# Mutating a nanobody against an ArsR family regulator

The target, an ArsR family transcriptional regulator from Methanobrevibacter: MISLIMKSNFSIMENKYIDEIGFVKISEQRQKIMKDLKDKLKIPTEIAKSTNMSVSEVSRSLRTLKDKKLVICLNEDKRVGRVYTLTEKGKEVLKYIE

The starting nanobody, numbered sequentially along its chain: QVQLQESGGGLVQAGGSLRLSCAASGNTSNIDVGGWYRQAPGKEREFVAGILGRSTYIADSVKGRFTISRDNAKNTVYLQMNSLKPEDTAVYYCAALDTFEGPTYWGQGTQVTVSS

Predicted structure:
Amino acid sequence: MISLIMKSNFSIMENKYIDEIGFVKISEQRQKIMKDLKDKLKIPTEIAKSTNMSVSEVSRSLRTLKDKKLVICLNEDKRVGRVYTLTEKGKEVLKYIE
Amino acid sequence: QVQLQESGGGLVQAGGSLRLSCAASGNTSNIDVGGWYRQAPGKEREFVAGILGRSTYIADSVKGRFTISRDNAKNTVYLQMNSLKPEDTAVYYCAALDTFEGPTYWGQGTQVTVSS
């Protein structure tokens, strides 16, 4: 009987954010950005420096992460200097990436 | 529900200082992010400062003059405003963000008026 192995895989499949976990796991860029935002408030230029990504790459990834409600923006009305952090959903998803 | 109460606003001369307080009460267990916004007459509300744990952000327009801090024991967020200018005149609103699927909570605002 291999119930321990099946229970481990079953626990992952039972996670209500399994689609979001997959969404992040397929992209190294999304993983880097989410790890960089853990417990921090950052703008795209700061994220770009920390992750060694271009600001354009960071901004595009932040948009997709925001659409999935994995990050939030504190000042949506600004074109430049938008401040981001993880949502609680994003923090939960990140547990399965680390 | 979360209730936010601002205090510390008022009239101050240019170059002076004020410290705004935002006390949170109610069910604050899911409130991670605190912030300050301001709205001058005839203008849109703008972000001034945010705080998450020890991480802070200050808007460029007030960077070097304003700082934000938190006292978790009192469930209170502070905005220290130094070297005030007439352009800082606005109603200042605190906000608390429930990032778990809840709404943003707003205080009623406190008037800051900086005279020449």
């Amino acid at each position: 009987m291999i119930s321990l192995i099946m229970k481990s895989n079953f626990s992952i499949m039972e996670n209500k954010y399994i689609d979001e976990i997959g969404f992040v796991k397929i992209s190294e860029q999304r993983q880097k950005i989410m790890k960089d935002l853990k417990d921090k408030l950052k703008i795209p230029t700061e994220i770009a420096k920390s992750t060694n990504m271009s600001v354009s790459e960071v901004s595009r990834s932040l948009r997709t992460l925001k659409d999935k409600k994995l990050v939030i923006c504190l000042n949506e009305d600004k074109r430049v200097g938008r401040v981001y952090t993880l949502t609680e959903k994003g923090k939960e998803v990140l547990k399965y990436i680390e | 529900q979360v209730q936010l109460q601002e205090s510390g606003g008022g009239l101050v001369q240019a170059g002076g200082s004020l410290r705004l307080s935002c006390a949170a009460s109610g069910n604050t267990s899911n409130i991670d992010v605190g912030g300050w916004y301001r709205q001058a007459p005839g203008k849109e509300r703008e972000f001034v400062a945010g705080i998450l744990g020890r991480s802070t952000y200050i808007a460029d327009s007030v960077k070097g003059r304003f700082t934000i801090s938190r006292d978790n024991a009192k469930n209170t967020v502070y905005l220290q405003m130094n070297s005030l200018k007439p352009e800082d005149t606005a109603v200042y609103y605190c906000a608390a963000l429930d990032t778990f699927e809840g709404p943003t909570y707003w205080g009623q605002g406190t008037q800051v008026t900086v005279s020449s």

Every structure and binding effect described here is a computational prediction, not a measurement.

## Design 1

True or false: L52A+E101R is predicted to cost the starting binder some of its binding. In CDR2, L52 rests against target D39, K40, L41 and T85; in CDR3, E101 grazes target Y17.

False; predicted binding improves, and this becomes the running best. A52 keeps target L41 and T85, and binder V33 now reaches T85 too. R101 sits near target K16, a like charge, so the contacts offer no clear explanation for the gain.

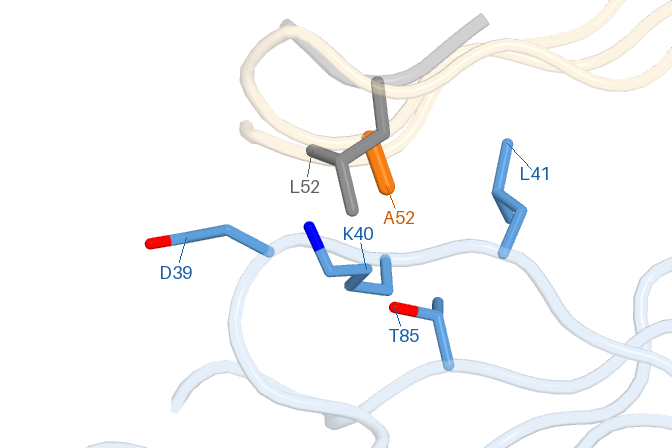
L52A beside target D39, K40, L41 and T85, with the old side chain gray, the new one orange and target residues blue. These views use one predicted model apiece and draw its polar contacts as dashes; the text goes by what most predictions agree on, which may be fewer bonds.

## Design 2

Claim: G34T+Y57L+L97F is a better predicted binder than the running best. Agree or disagree? G34 in CDR1 brushes target L74, Y57 in CDR2 lies against target L41, I43 and V83, and L97 in CDR3 leans on L74.

Disagree; it is predicted to bind far worse. The binder finds no reliable placement, so there are no contacts to single out a cause.

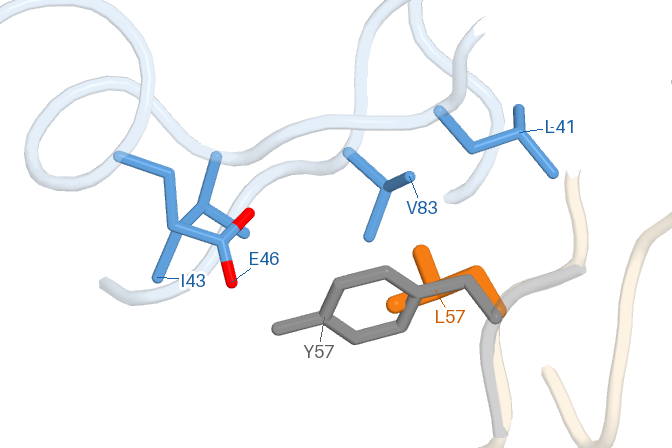
Y57L laid onto the earlier pose, near target L41, I43, E46 and V83.

## Design 3

Does G34S+L97Y+D98E+F100M reduce predicted binding? G34 and L97 border target L74. In CDR3, D98 touches target T87 and hydrogen-bonds to the backbone of target E88 despite their like charges, while F100 rests on E88.

Yes, sharply, and the binder docks differently. Y97 meets target L41, I43 and V83 and hydrogen-bonds to E46, M100 moves to target I43 and V80, and S34 and E98 make no lasting contact. The new contacts apparently cannot replace CDR3's hold around target E88.

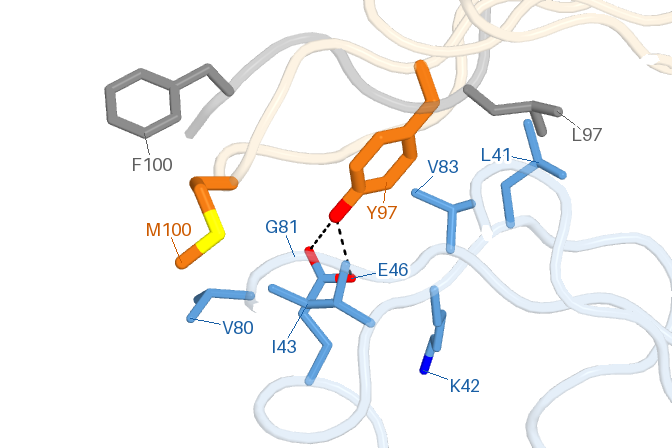
L97Y and F100M, with the old binder laid onto the new pose, near target L41, I43, E46, V80 and V83.

## Design 4

Rate G50Y+S55R+L97P as positive, negative or null for predicted affinity. In CDR2, G50 skims target L41 and L74, while S55 touches target K40 and hydrogen-bonds to the L41 backbone. L97 contacts target L74.

Strongly negative, most likely, with no dependable pose. Tyrosine may crowd the interface, arginine may be repelled by target K40, and proline may distort CDR3, but these effects cannot be separated.

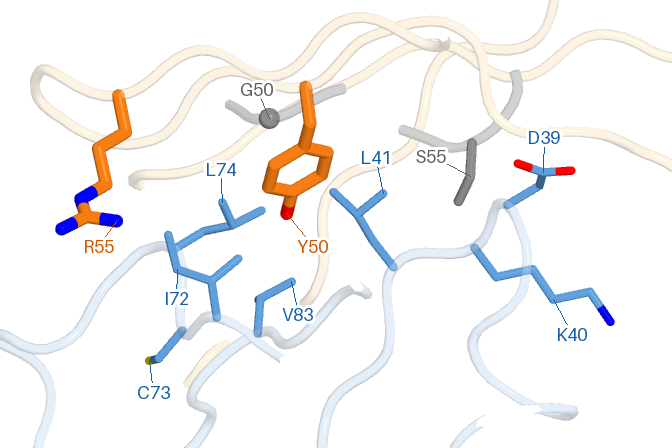
G50Y and S55R near target K40, L41 and L74.

## Design 5

Where does N30S+V33I+S55G+L97I stand relative to the running best in predicted binding? In CDR1, N30 grazes target E88 and V33 meets target L74 and T85. S55 holds the target's L41 backbone, and L97 touches its L74.

Far behind, in a different pose. S30 and I33 have no steady partner, G55 makes a backbone hydrogen bond with target L74, and I97 moves to target K42 and V83. Losing the serine's anchoring hydroxyl may contribute.

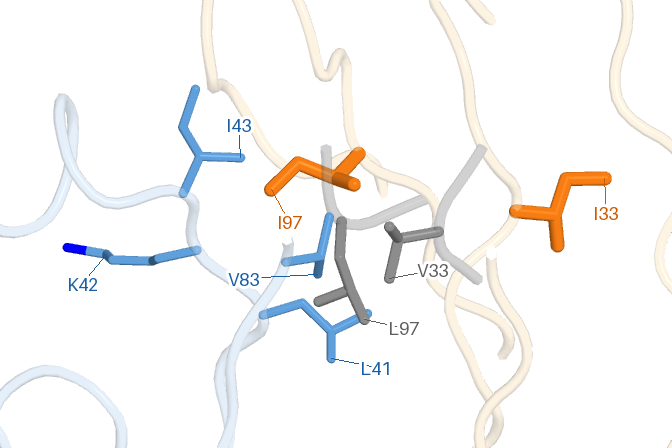
L97I and V33I, with the old binder laid onto the new pose, near target L41, K42, I43 and V83.

## Design 6

True or false: A52K+L97F+G102M would cost the binder some predicted binding. A52 touches target L41 and T85, L97 touches target L74, and G102 in CDR3 has no regular partner.

False; it gains predicted binding and becomes the running best. K52 lies along target D39, L41 and T85, hydrogen-bonding to T85 and the L86 backbone. F97 spans target I72 and L74, and M102 covers I72 and T87. Added hydrogen bonds and nonpolar contact together plausibly outweigh the loss of a salt bridge between binder D32 and target K91.

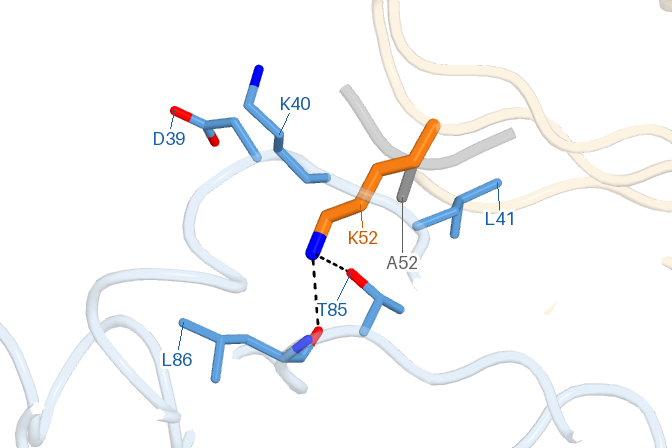
A52K among target D39, K40, L41, T85 and L86.

## Design 7

Claim: S55Q+T99R beats the running best in predicted binding. Agree or disagree? S55 touches target K40 and bonds to the L41 backbone. T99 in CDR3 nestles against target I72 and T87 and hydrogen-bonds to the E88 backbone.

Disagree; it is predicted to bind much worse. Q55 keeps target K40 but loses the hydrogen bond. R99 retains a backbone bond to target E88 but leaves I72 and T87. Both sites seem to suit short hydroxyl side chains.

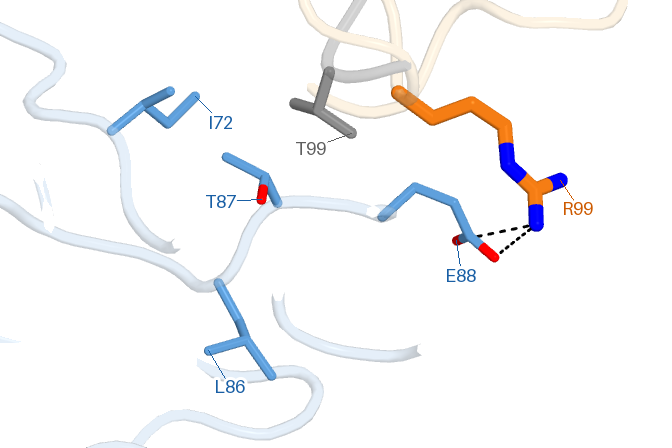
T99R near target I72, L86, T87 and E88.

## Design 8

Does G34D+K52A+Y57A+F97I weaken predicted binding? G34 has no steady contact, K52 bonds to target T85 and L86, Y57 covers target L41, I43 and V83, and F97 covers target I72 and L74.

Yes, greatly. D34 finds no partner, A52 keeps only target L41, A57 loses I43, and I97 hardly reaches I72 and L74. Binder D32 regains its salt bridge to target K91, but the smaller side chains probably give up too much.

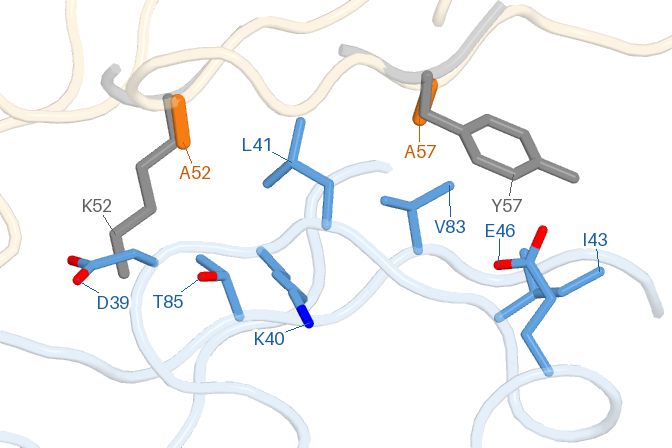
K52A and Y57A near target D39, L41, I43, V83 and T85.

## Design 9

Is I51Y+Y57F+T99M positive, negative or null for predicted affinity? I51 in CDR2 brushes target L41, Y57 lies on target L41, I43 and V83, and T99 bonds to the target's E88 backbone.

Very negative, most likely. Y51 and F57 keep much the same contacts. M99 touches target I72, T87 and E88 without hydrogen bonding, and binder S55 switches its backbone partner from target L41 to D39. Disturbing these polar anchors may explain the drop.

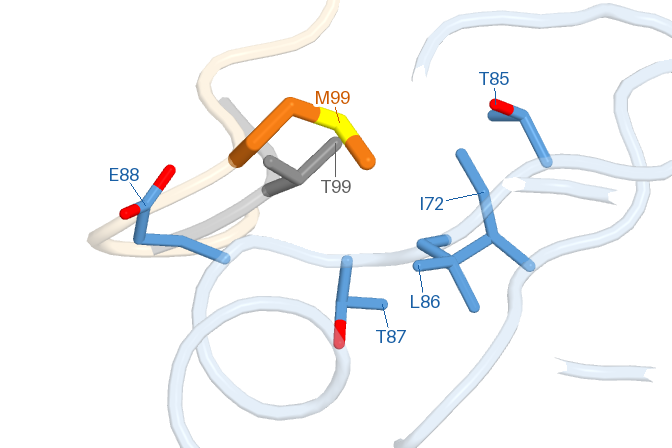
T99M near target I72, T87 and E88.

## Design 10

Where would you place K52A+Y57A+F100L against the running best for predicted binding? K52 bonds to target T85 and L86, Y57 meets target L41, I43 and V83, and F100 rests on target E88.

Far behind. L100 still touches target E88, but A52 loses the hydrogen bonds and A57 loses target I43. These alanines also appear in design 8, which casts suspicion on the trimmed CDR2.

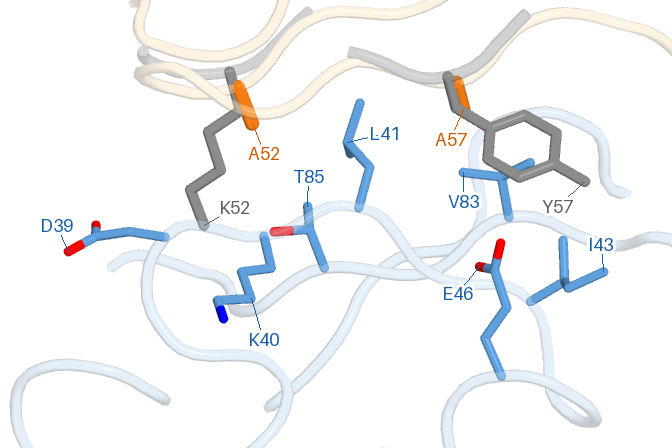
K52A and Y57A beside target D39, L41, I43, V83 and T85.

## Design 11

True or false: N30S+G34T+Y57L+P103A is expected to lose some binding. N30, G34 and CDR3's P103 make no steady target contact, while Y57 sits against target L41, I43 and V83.

False; predicted binding improves, making this the running best. L57 keeps target L41 and V83 and trades I43 for K42, while the other new residues still lack steady partners. Binder V33 gains target L41 and M102 gains target K69, although T99 loses its backbone-to-backbone bond with E88. The loops may settle more favorably. G34T, Y57L and F97 also occur together in design 2, so their effect evidently depends on the surrounding sequence.

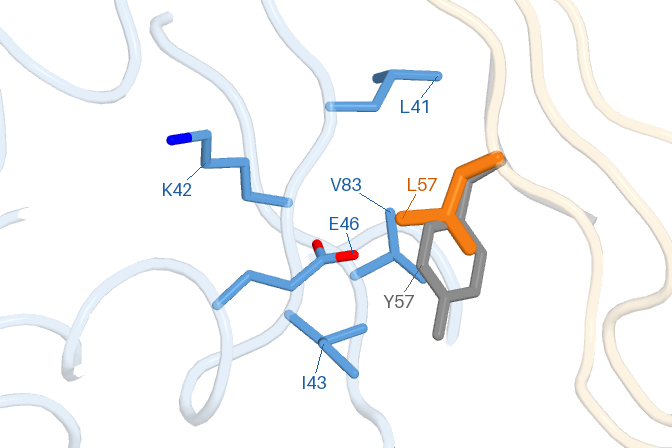
Y57L near target L41, K42, I43, E46 and V83.

## Design 12

Claim: V33W+G50W+K52N+T99N is predicted to bind better than the running best. Agree or disagree? V33 contacts target L41 and L74, G50 skims L41, K52 bonds to target T85 and L86, and T99 bonds to the target's E88 backbone.

Disagree; the prediction is far worse, with no trustworthy placement. The tryptophans may be too bulky, and asparagine may be too short to replace the lysine.

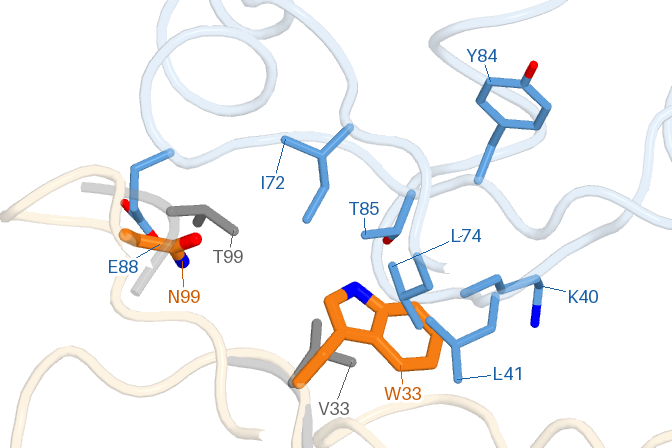
T99N and V33W laid onto the earlier pose, near target L41, I72, L74 and E88.

## Design 13

Does S30N+K52A lower predicted binding? S30 has no lasting contact, whereas K52 runs along target D39, L41 and T85 and bonds to T85 and the L86 backbone.

Yes, severely, and the pose becomes uncertain. Both mutations restore residues of an earlier running best. Losing the lysine's hydrogen bonds is the likelier cause, though S30N cannot be excluded.

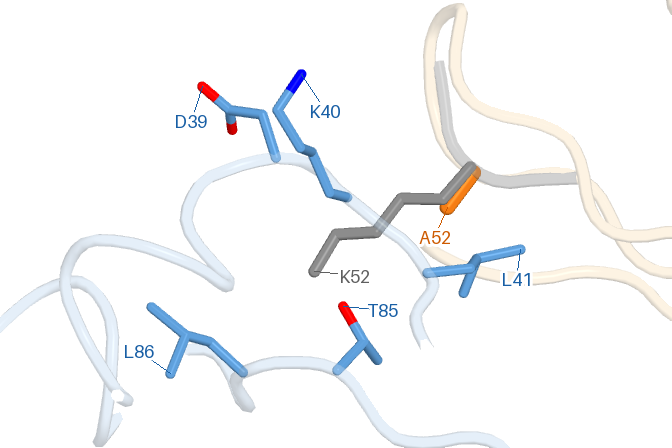
K52A laid onto the earlier pose, near target D39, L41, T85 and L86.

## Design 14

Rate V33Y+L57Y for predicted affinity: positive, negative or null? V33 sits against target L41 and L74, and L57 against target L41, K42 and V83.

Strongly negative, most likely; no convincing pose emerges. Tyrosine at 57 is accommodated in earlier running bests, so crowding at 33 is the more natural suspect.

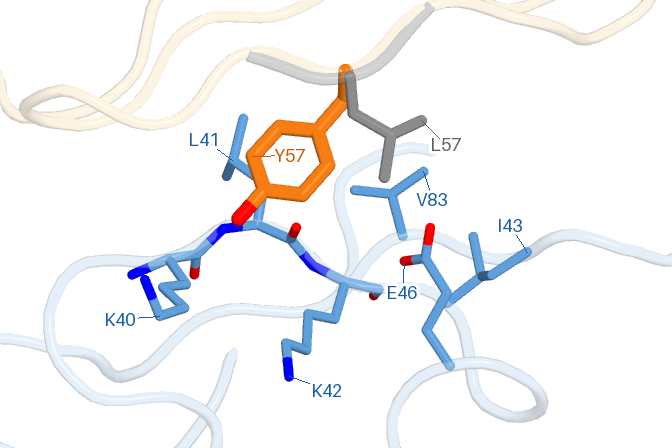
L57Y laid onto the earlier pose, near target L41, K42, I43 and V83.

## Design 15

Where does S55N+T99R fall relative to the running best in predicted binding? S55 touches target K40 and bonds to the L41 backbone; T99 touches target I72 and T87 and bonds to the E88 backbone.

A long way behind. N55 preserves the serine's contacts. R99 forms a salt bridge with target E88 but gives up threonine's contacts, and binder V33 and F47 lose target L74. An exposed charge pair seems a poor exchange for that close fit.

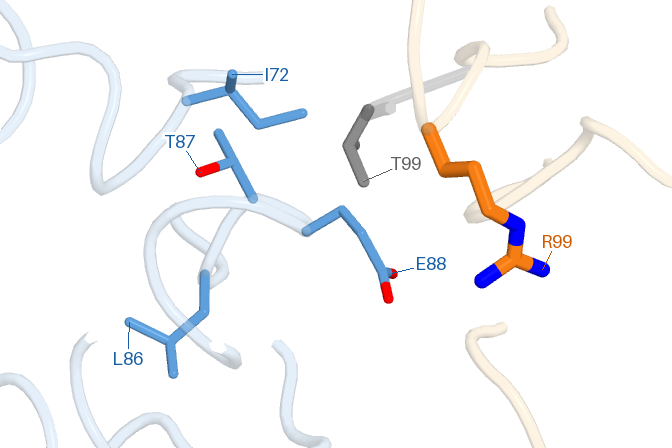
T99R beside target I72, L86, T87 and E88.

## Design 16

True or false: V33S+G50S+K52Y+F100Y would sacrifice some predicted binding. V33 meets target L41 and L74, G50 grazes L41, K52 bonds to target T85 and L86, and F100 leans on target E88.

True, much predicted binding is lost, and the placement is unreliable. Serine at 33 offers less nonpolar surface and tyrosine at 52 lacks lysine's flexible reach; either could matter.

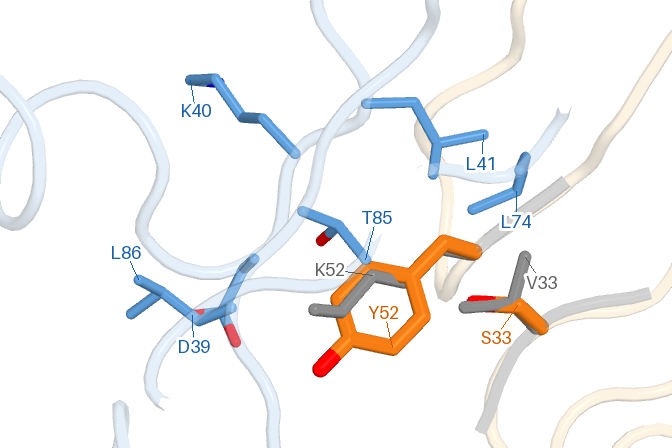
K52Y and V33S laid onto the earlier pose, near target D39, L41, L74, T85 and L86.

## Design 17

Claim: F97L+T99N outdoes the running best in predicted binding. Agree or disagree? F97 spans target I72 and L74, while T99 touches target I72 and T87 and bonds to the E88 backbone.

Disagree; it is predicted to bind far worse. L97 loses target L74, N99 keeps the hydrogen bond but loses target I72, and binder K52 fits less closely against target T85. Thinner coverage of the nonpolar patch is a plausible reason.

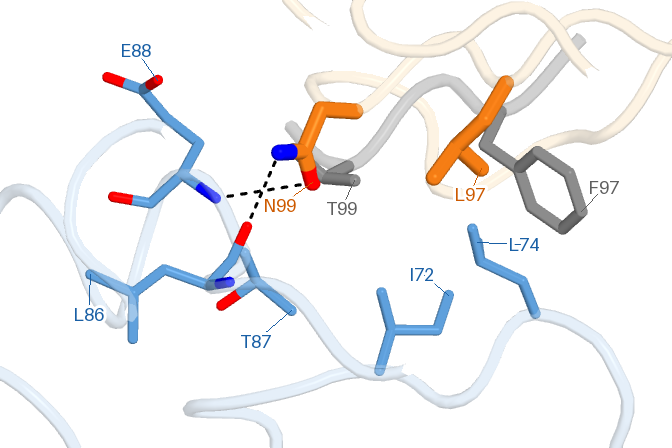
T99N and F97L near target I72, L74, T87 and E88.

## Design 18

Does K52A+L57A+A103K reduce predicted binding? K52 bonds to target T85 and L86, L57 contacts target L41, K42 and V83, and A103 has no steady partner.

Yes, by a large margin, and the pose shifts. A52 retains only target L41, A57 loses K42, and K103 finds no lasting contact. Binder V33 also slips off target L41. Shortening the CDR2 side chains again seems to loosen the fit.

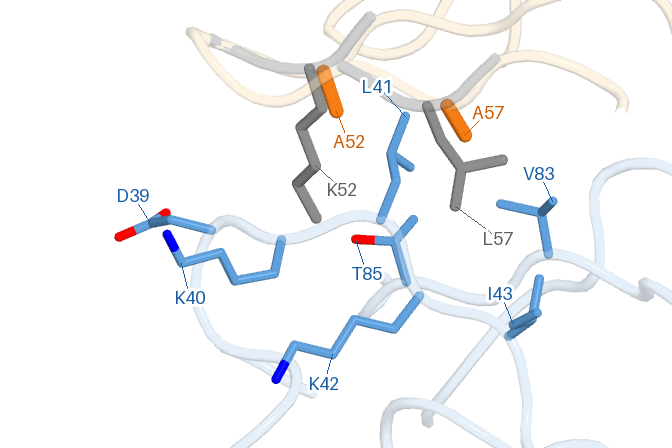
K52A and L57A near target D39, L41, K42, V83 and T85.

## What this target wants

The best overall is design 11, which carries N30S+G34T+L52K+Y57L+L97F+E101R+G102M+P103A relative to the start. It is predicted to bind far better than the starting nanobody, with a confidently modelled interface.

Its sequence: QVQLQESGGGLVQAGGSLRLSCAASGNTSSIDVTGWYRQAPGKEREFVAGIKGRSTLIADSVKGRFTISRDNAKNTVYLQMNSLKPEDTAVYYCAAFDTFRMATYWGQGTQVTVSS

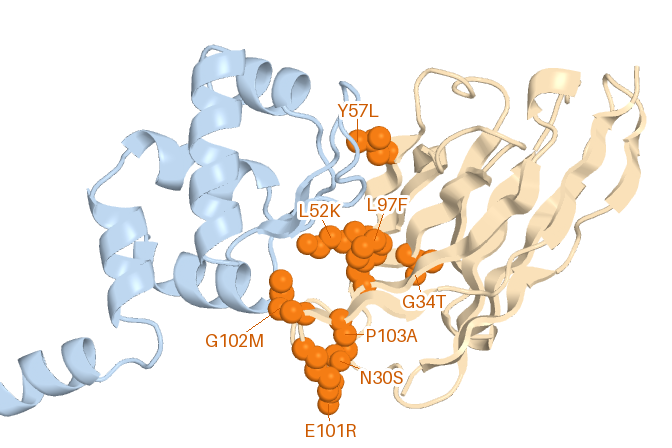
The final complex, with the target pale blue, the binder pale orange and side chains that differ from the start as orange spheres.

The predictions favor nonpolar coverage of the target's L41, I72, L74 and V83. On the binder, that means a compact V33, leucine at 57, an aromatic F97 and a flexible M102. The unchanged framework also takes part: F47 lies against target L74, N75 and V83, and Y37 hydrogen-bonds to the L74 backbone.

Around that patch, the predictions favor well-placed hydrogen-bond donors. Binder K52 reaches target T85 and the L86 backbone, and S55 holds the L41 backbone. T99 bonds to the E88 backbone while fitting against I72 and T87, and neighboring F100 rests on E88.

They disfavor bulky residues at binder positions 33 and 50, alanine at 57, removing K52 once it is in place, and replacing T99, even to gain a salt bridge. Because the mutations all come in groups, these preferences are inferences that may change with the surrounding sequence.